The target is a FeoA domain protein from Clostridium baratii, a member of a family associated with bacterial ferrous iron uptake.

Target sequence: MELINLKPGEHGIIDSIKGDSKLTKRLLALGCIEGTEIIMKMAAPLGDPLIINFRGFDLAIRKKDAKNIILLA

The binder is a nanobody, with three variable loops, CDR1 to CDR3, on a framework.

Starting binder sequence: QVQLQESGGGLVQAGGSLRLSCAASGSTFSIYQAGWYRQAPGKEREFVAAIRDDGSTKYADSVKGRFTISRDNAKNTVYLQMNSLKPEDTAVYYCAVIVKGPFWMAYWGQGTQVTVSS

Structure prediction before any mutation:
């Protein structure tokens, strides 16, 4: 299931991050990897990006990049 | 590593005005989108206004025509001009920003109390 399908207040566990991209390297640097629990907080009021919480801080992820983040069912 | 400091809250009579400020400081960053939210006692936090780096804005219906959001990019400061205040506007007002940087992050301020007396 893709991250973009979570509703505000829902949480999930990262199964995989598709692509070998700058996004993948940035998430690894933050420790946001396979097995990490995240919480969907909200979409930004003026559209993109999404705001997710991970380990107590709020990361803003563009919707185009969020499509590459796959959660466990 | 962005720190937000709200100011400008206080007590004001109905019909009065206040101007809230949210100063962002820290490491090199640029503000992509900023906004104001408010939370009254016993209620959920609600959206008030937002502004984006392209100048576009959005307002909650309850404040349209009375509140104006603006920003000063040179000062990394976001403003909320609140006119024609009503007792229903009484709340803690929170600034929130989305910053561009090595990682895109969202930050929240600590809140500033606005109390509108009848």
């Amino acid at each position: 299931m893709e991250l973009i399908n979570l509703k505000p207040g829902e949480h999930g566990i990262i199964d995989s991050i598709k692509g070998d991209s700058k996004l993948t390297k940035r998430l690894l640097a933050l420790g946001c990897i396979e097995g990490t629990e995240i919480i969907m907080k909200m979409a930004a009021p003026l559209g993109d990006p999404l705001i997710i919480n991970f380990r107590g801080f709020d990361l803003a992820i563009r919707k185009k990049d969020a499509k590459n983040i796959i959660l466990l069912a | 590593q962005v720190q937000l400091q709200e100011s400008g809250g206080g007590l004001v009579q109905a019909g009065g005005s206040l101007r809230l400020s949210c100063a962002a400081s820290g490491s090199t960053f640029s503000i992509y989108q900023a906004g104001w939210y408010r939370q009254a006692p016993g209620k959920e936090r609600e959206f008030v206004a937002a502004i984006r780096d392209d100048g576009s804005t959005k307002y909650a219906d309850s404040v349209k025509g009375r509140f104006t959001i603006s920003r000063d990019n040179a000062k990394n400061t976001v403003y909320l001009q609140m006119n024609s205040l009503k007792p229903e506007d009484t709340a803690v007002y929170y600034c929130a920003v989305i910053v561009k940087g090595p990682f895109w992050m969202a930050y929240w301020g600590q809140g500033t109390q606005v109390t509108v007396s009848s």

The target's site spans a helical face (Leu23, Arg26, Leu27, Leu30), strands (Met42, Ile51, Phe57 to Ala60) and loops (Ala44 to Pro49, Arg62). Numbering runs sequentially along each chain and follows no antibody scheme. All structures and binding outcomes here are computed, and none is measured in an assay. Each trial makes its swaps in the binder, working from the baseline, the best design so far.

## Trial 1: Position 104

Does swapping tryptophan 104 to phenylalanine make a weaker or stronger partner?

Prediction: Far weaker, it appears. In CDR3, Trp104 rests against the target's Pro49, Ala60 and Arg62, and its backbone hydrogen-bonds to that of Ala60. The variant cannot be placed reliably, so any explanation is tentative, but the smaller ring may cover too little of this surface.

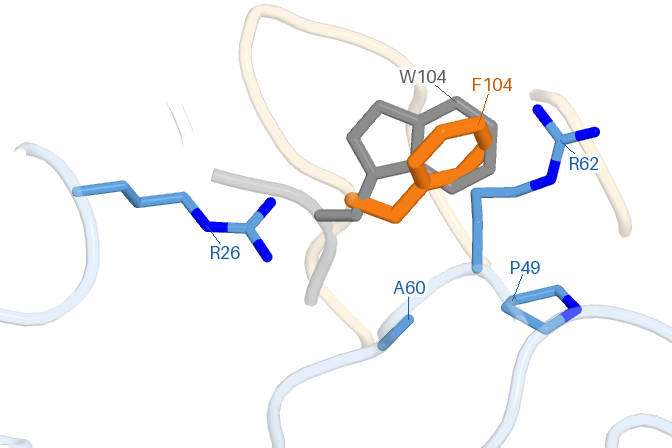
Tryptophan 104 to phenylalanine, with the old side chain gray, the new one orange, and the target's Arg26, Pro49, Ala60 and Arg62 blue. Only one of the repeated predictions is pictured each time, with dashes for its possible hydrogen bonds; some don't hold up in repeat predictions, and the text doesn't count them.

## Trial 2: Position 32

Is tyrosine 32 to histidine an improvement or a regression?

Prediction: Neither; it performs on par. Tyr32 in CDR1 lies against the target's Pro49, while histidine only grazes Pro49 and Asp48. Close packing here seems dispensable, and tyrosine stays.

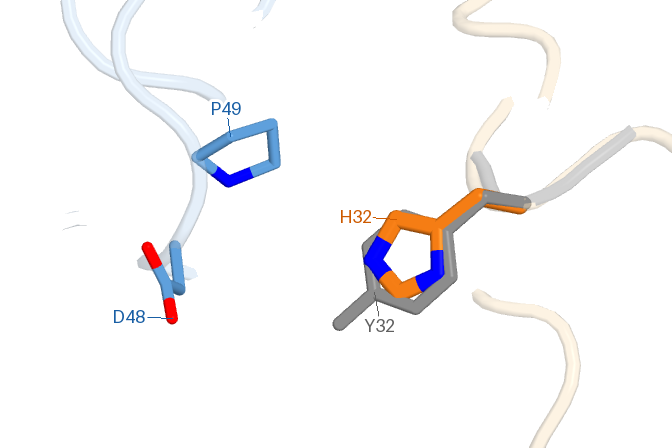
Tyrosine 32 to histidine, beside the target's Asp48 and Pro49.

## Trial 3: Position 56

With serine 56 to leucine, does the binder hold more tightly or more loosely?

Prediction: About as tightly. Leucine turns a glancing CDR2 contact with the target's Leu46 into packing, and the binder's Gln33 gains a hydrogen bond to the target's Asp48 backbone. The added contacts bring no clear benefit, so serine stays.

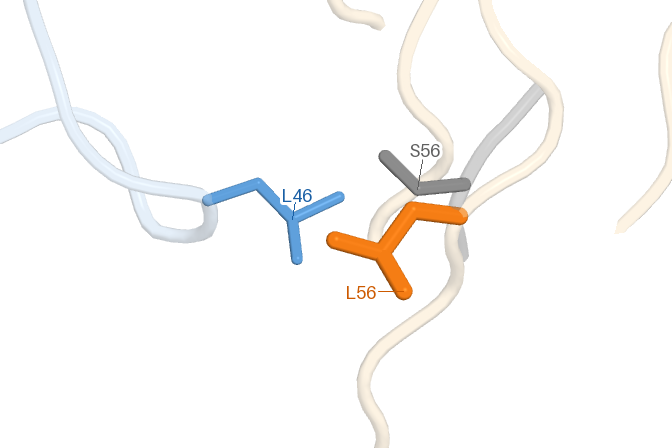
Serine 56 to leucine, beside the target's Leu46.

## Trial 4: Position 104

What does tryptophan 104 to methionine do to affinity?

Prediction: Lowers it sharply. No dependable pose emerges to compare with tryptophan's contacts at the target's Pro49, Ala60 and Arg62. A flexible chain may be a poor substitute for a broad, rigid ring.

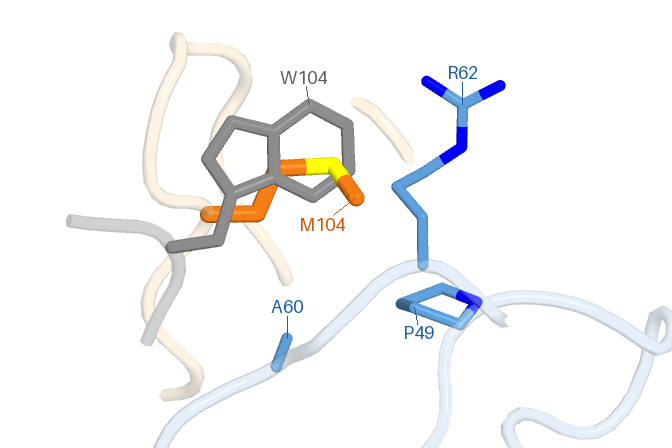
Tryptophan 104 to methionine, with the target's Pro49, Ala60 and Arg62.

## Trial 5: Position 106

Does alanine 106 to phenylalanine give stronger binding?

Prediction: Yes, it appears to. Ala106 in CDR3 touches the target's Ile51 and forms a backbone hydrogen bond with Asp58. Phenylalanine keeps both and also packs against Met42 and Asp58, probably covering nonpolar surface that a methyl group cannot reach. The binder's Arg52 gains a hydrogen bond to the target's Leu46 backbone too. Phe106 joins the baseline.

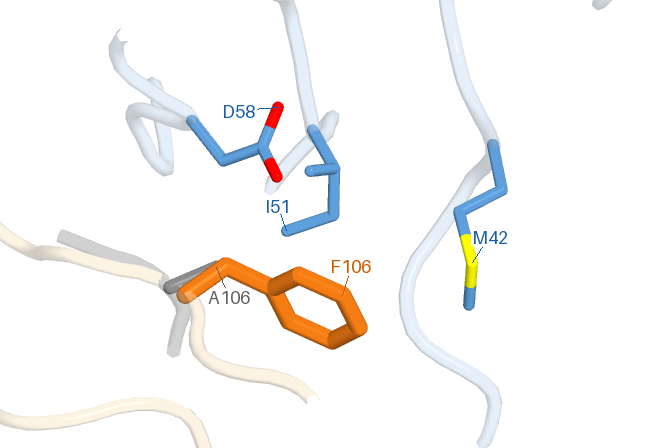
Alanine 106 to phenylalanine, with the target's Met42, Ile51 and Asp58.

## Trial 6: Position 105

Is methionine 105 to tyrosine going to bind worse?

Prediction: Yes, worse. Both side chains sit against the target's Leu59 from CDR3, so the contacts do not explain the drop. Methionine stays.

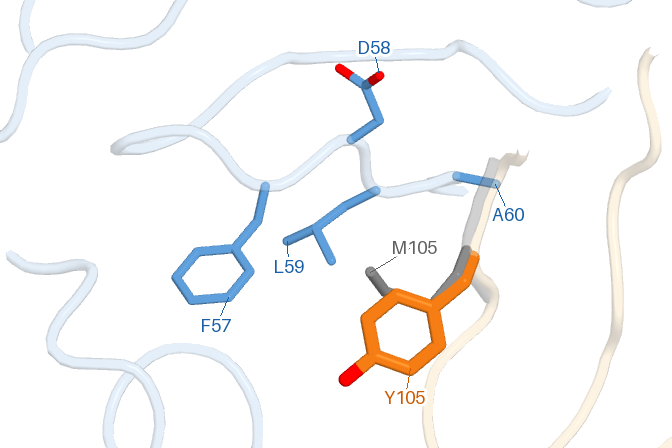
Methionine 105 to tyrosine, along the target's Phe57 to Ala60.

## Trial 7: Positions 56 and 103

Do serine 56 to valine and phenylalanine 103 to valine together make a weaker or stronger partner?

Prediction: Stronger, it appears. Val56 packs against the target's Leu46, which serine only brushes. In CDR3, Val103 keeps phenylalanine's contacts with the target's Arg26 and Leu30 and adds Leu59. Compact nonpolar side chains plausibly suit these leucines, but neither swap is tested alone, so neither can claim the gain. Both enter the baseline.

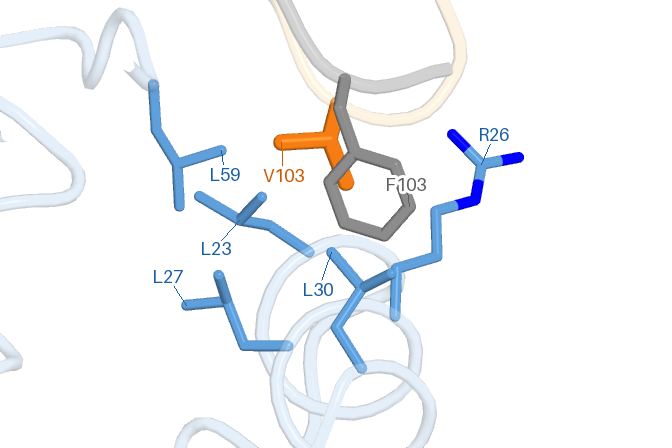
Phenylalanine 103 to valine, with the target's Leu23, Arg26, Leu27, Leu30 and Leu59.

## Trial 8: Position 105

On this baseline, is methionine 105 to tyrosine an improvement or a regression?

Prediction: Neither. Methionine now reaches the target's Phe57 and Leu59, and tyrosine keeps only Leu59. The contrast with trial 6 suggests that the swap's effect depends on its surroundings. Methionine stays.

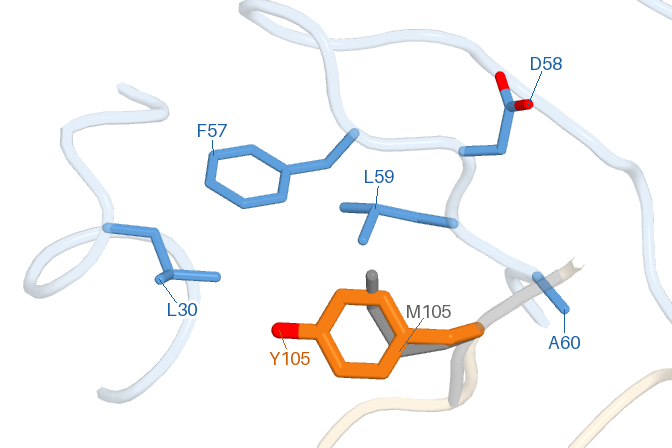
Methionine 105 to tyrosine, with the target's Leu30, Phe57 and Leu59.

## Trial 9: Position 51

Does isoleucine 51 to valine tighten or loosen binding?

Prediction: It binds about as well. Either side chain in CDR2 scarcely meets the target's Leu46, so trimming one carbon probably matters little to the interface. Isoleucine stays.

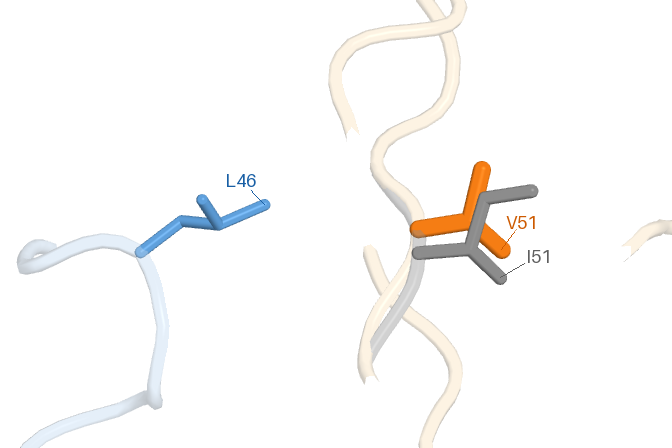
The binder's isoleucine 51 to valine, near the target's Leu46.

## Trial 10: Position 98

What does isoleucine 98 to leucine do to affinity?

Prediction: Lowers it greatly. Ile98 in CDR3 nestles against the target's Pro49 and Ile51. Leucine keeps both and adds Ala60, so the contacts do not account for the loss. Isoleucine branches closer to the backbone, which may matter for the fit or for the loop's shape. It stays.

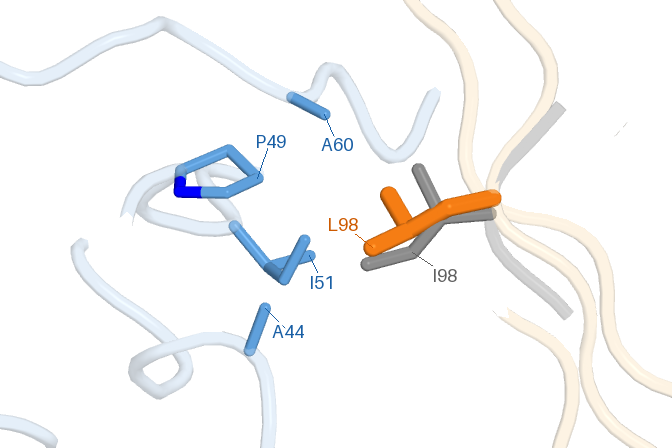
Isoleucine 98 to leucine, with the target's Ala44, Pro49, Ile51 and Ala60.

## Trial 11: Position 103

Does valine 103 to alanine give stronger binding?

Prediction: No, it appears comparable. Alanine keeps the target's Arg26 but gives up Leu30 and Leu59, and the binder's Tyr37 parts from the target's Met42. Position 103 apparently needs little bulk, though valine stays.

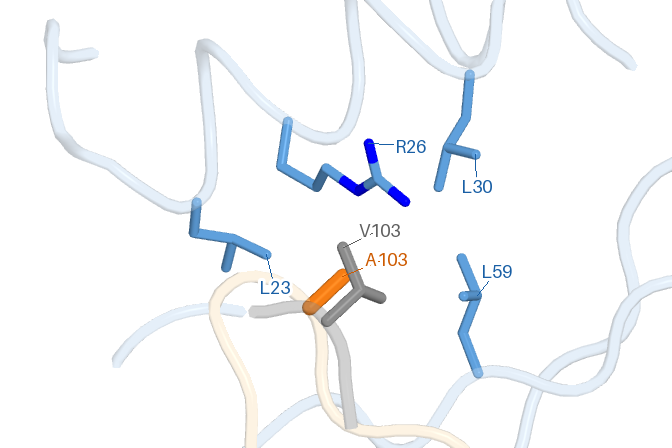
Valine 103 to alanine, with the target's Leu23, Arg26, Leu30 and Leu59.

## Trial 12: Position 33

Is glutamine 33 to glutamate going to bind worse?

Prediction: No, better. Gln33 in CDR1 packs against the target's Leu46 and hydrogen-bonds to its backbone. Glutamate, similar in shape but negatively charged, keeps only the packing. The binder also loses Ala50's contact and Arg52's hydrogen bond with that leucine. These losses leave the gain unexplained, but Glu33 joins the baseline.

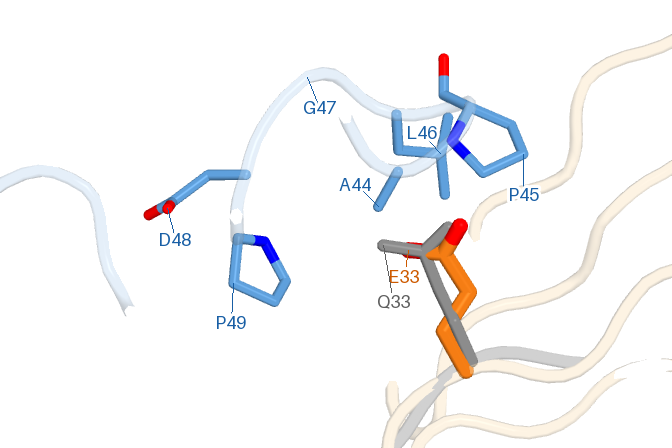
Glutamine 33 to glutamate, beside the target's loop from Ala44 to Pro49.

## Trial 13: Position 104

On this baseline, does tryptophan 104 to methionine make a weaker or stronger partner?

Prediction: Weaker, it appears. Methionine keeps the backbone bond and the packing at the target's Ala60 and Arg62, and adds Pro49. The binder's Ile98 gains the target's Ala60, but its Tyr32 and Glu33 lose Pro49 and Leu46, respectively. Tryptophan, which stays, may help seat the neighbouring CDR1.

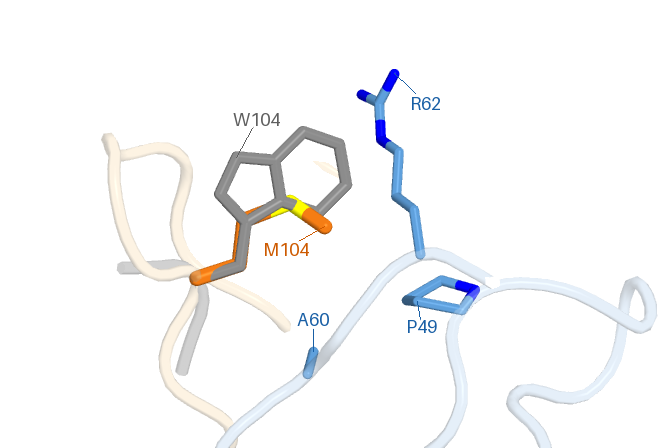
Tryptophan 104 to methionine, with the target's Pro49, Ala60 and Arg62.

## Trial 14: Position 102

Is proline 102 to phenylalanine an improvement or a regression?

Prediction: It performs on par. Both CDR3 residues lean on the target's Arg26, and the phenylalanine variant adds a hydrogen bond to it from the backbone. Neither that bond nor the larger ring seems to help, so proline stays.

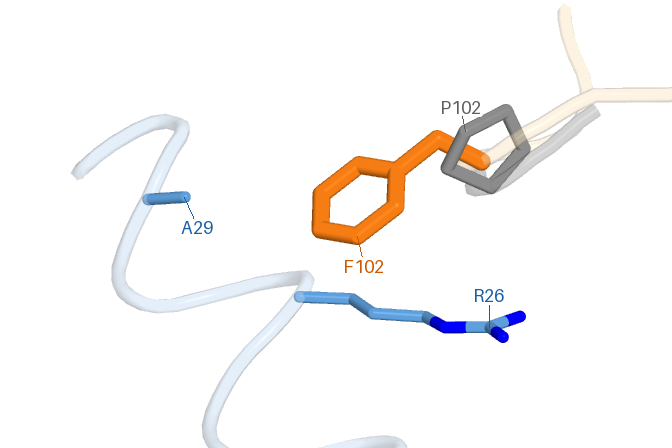
Proline 102 to phenylalanine, with the target's Arg26 and Ala29.

## Trial 15: Positions 32 and 106

With tyrosine 32 to phenylalanine and phenylalanine 106 to tyrosine, is binding tighter or looser?

Prediction: Looser. Phe32 still meets the target's Pro49, and Tyr106 keeps Met42, Ile51 and the packing and backbone bond at Asp58. However, the binder's framework residues Tyr37 and Trp108 both lose the target's Met42. The new hydroxyl may disturb that nonpolar cluster, but the two swaps cannot be separated. Neither is kept.

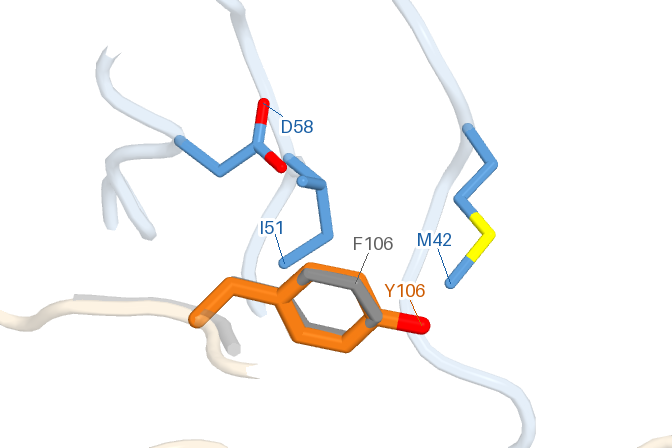
Phenylalanine 106 to tyrosine, with the target's Met42, Ile51 and Asp58.

## Trial 16: Positions 104 and 105

What do tryptophan 104 to methionine and methionine 105 to tyrosine together do to affinity?

Prediction: They lower it. Met104 makes the same contacts as in trial 13, and Tyr105 keeps the target's Leu59 but loses Phe57. The binder's Ile98 gains the target's Ala60, while its Glu33 and Pro102 let go of Leu46 and Arg26, respectively. Since Met104 alone is unfavorable on this baseline, it could account for the decline. Neither swap is kept.

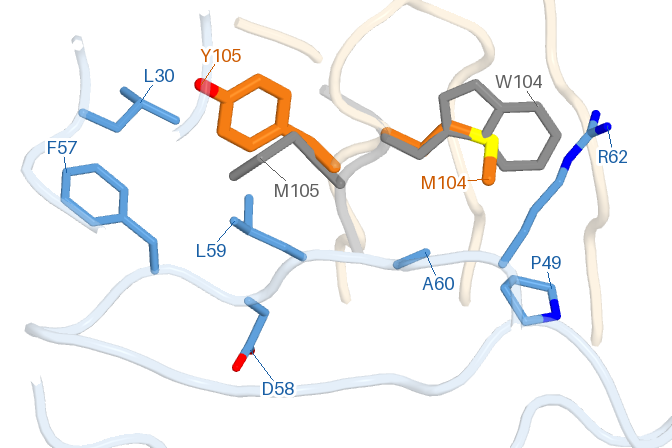
Tryptophan 104 to methionine and methionine 105 to tyrosine, with the target's Pro49, Phe57, Leu59, Ala60 and Arg62.

## Trial 17: Position 106

Does phenylalanine 106 to proline give stronger binding?

Prediction: No, it appears weaker. Proline touches the target's Ile51, Asp58 and Leu59, but loses Met42 and the backbone bond to Asp58. The binder's Trp108 also leaves the target's Met42, although its Trp104 gains Pro49. Proline lacks both a backbone NH and phenylalanine's reach, and either could matter. Phenylalanine stays.

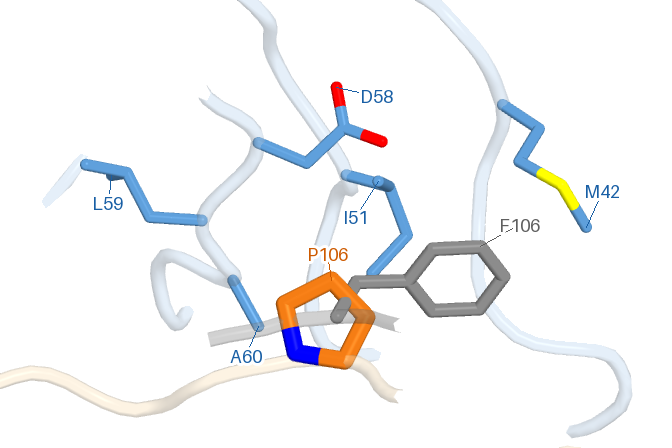
Phenylalanine 106 to proline, with the target's Met42, Ile51 and Asp58 to Ala60.

## Trial 18: Position 105

On this baseline, is methionine 105 to tyrosine going to bind worse?

Prediction: No, about equally. Tyrosine again holds the target's Leu59 without Phe57. The binder's Trp104 gains the target's Pro49 while its Val103 loses Leu59. With no net benefit, methionine stays.

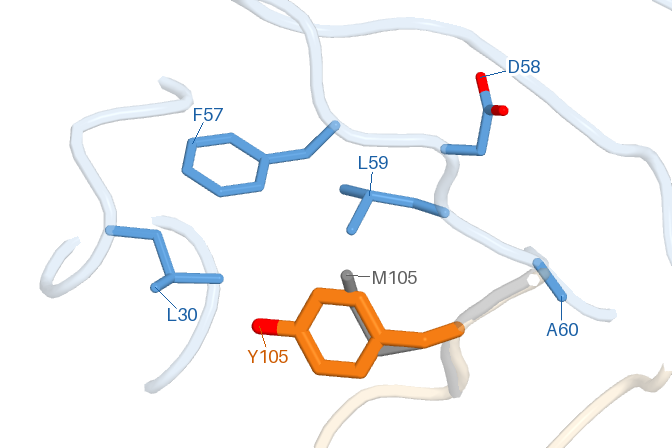
Methionine 105 to tyrosine, with the target's Leu30, Phe57 and Leu59.

## What the target wants

The best design is the baseline from trial 12, carrying Glu33, Val56, Val103 and Phe106. It is predicted to bind far better than the starting nanobody, with a confidently modelled interface.

Final binder sequence: QVQLQESGGGLVQAGGSLRLSCAASGSTFSIYEAGWYRQAPGKEREFVAAIRDDGVTKYADSVKGRFTISRDNAKNTVYLQMNSLKPEDTAVYYCAVIVKGPVWMFYWGQGTQVTVSS

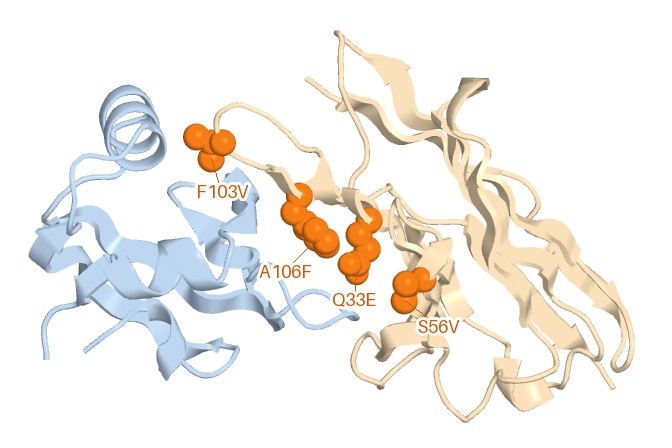
The whole final complex, with the target pale blue, the binder pale orange, and side chains that differ from the start as orange spheres.

The predictions favor a CDR3 that forms backbone hydrogen bonds with the target's Asp58 and Ala60 and covers the surrounding surface with well-fitted nonpolar side chains. In the binder, that means tryptophan at 104 against the target's Ala60 and Arg62, isoleucine at 98 against Pro49 and Ile51, and phenylalanine at 106 reaching Met42, which the framework also touches.

Around the target's Leu46, the predictions favor glutamate over glutamine at binder position 33, for reasons that remain unclear. The valines at 56 and 103 are supported only as a pair. Binder positions 32, 51, 102 and 103 each tolerate another side chain, while tyrosine at 105 at best matches methionine.

The swaps predicted to be worth avoiding are phenylalanine or methionine at 104, leucine at 98, proline at 106, and Phe32 combined with Tyr106. Extra contacts alone are a poor guide to predicted affinity here, and shape at the key CDR3 positions appears to matter more.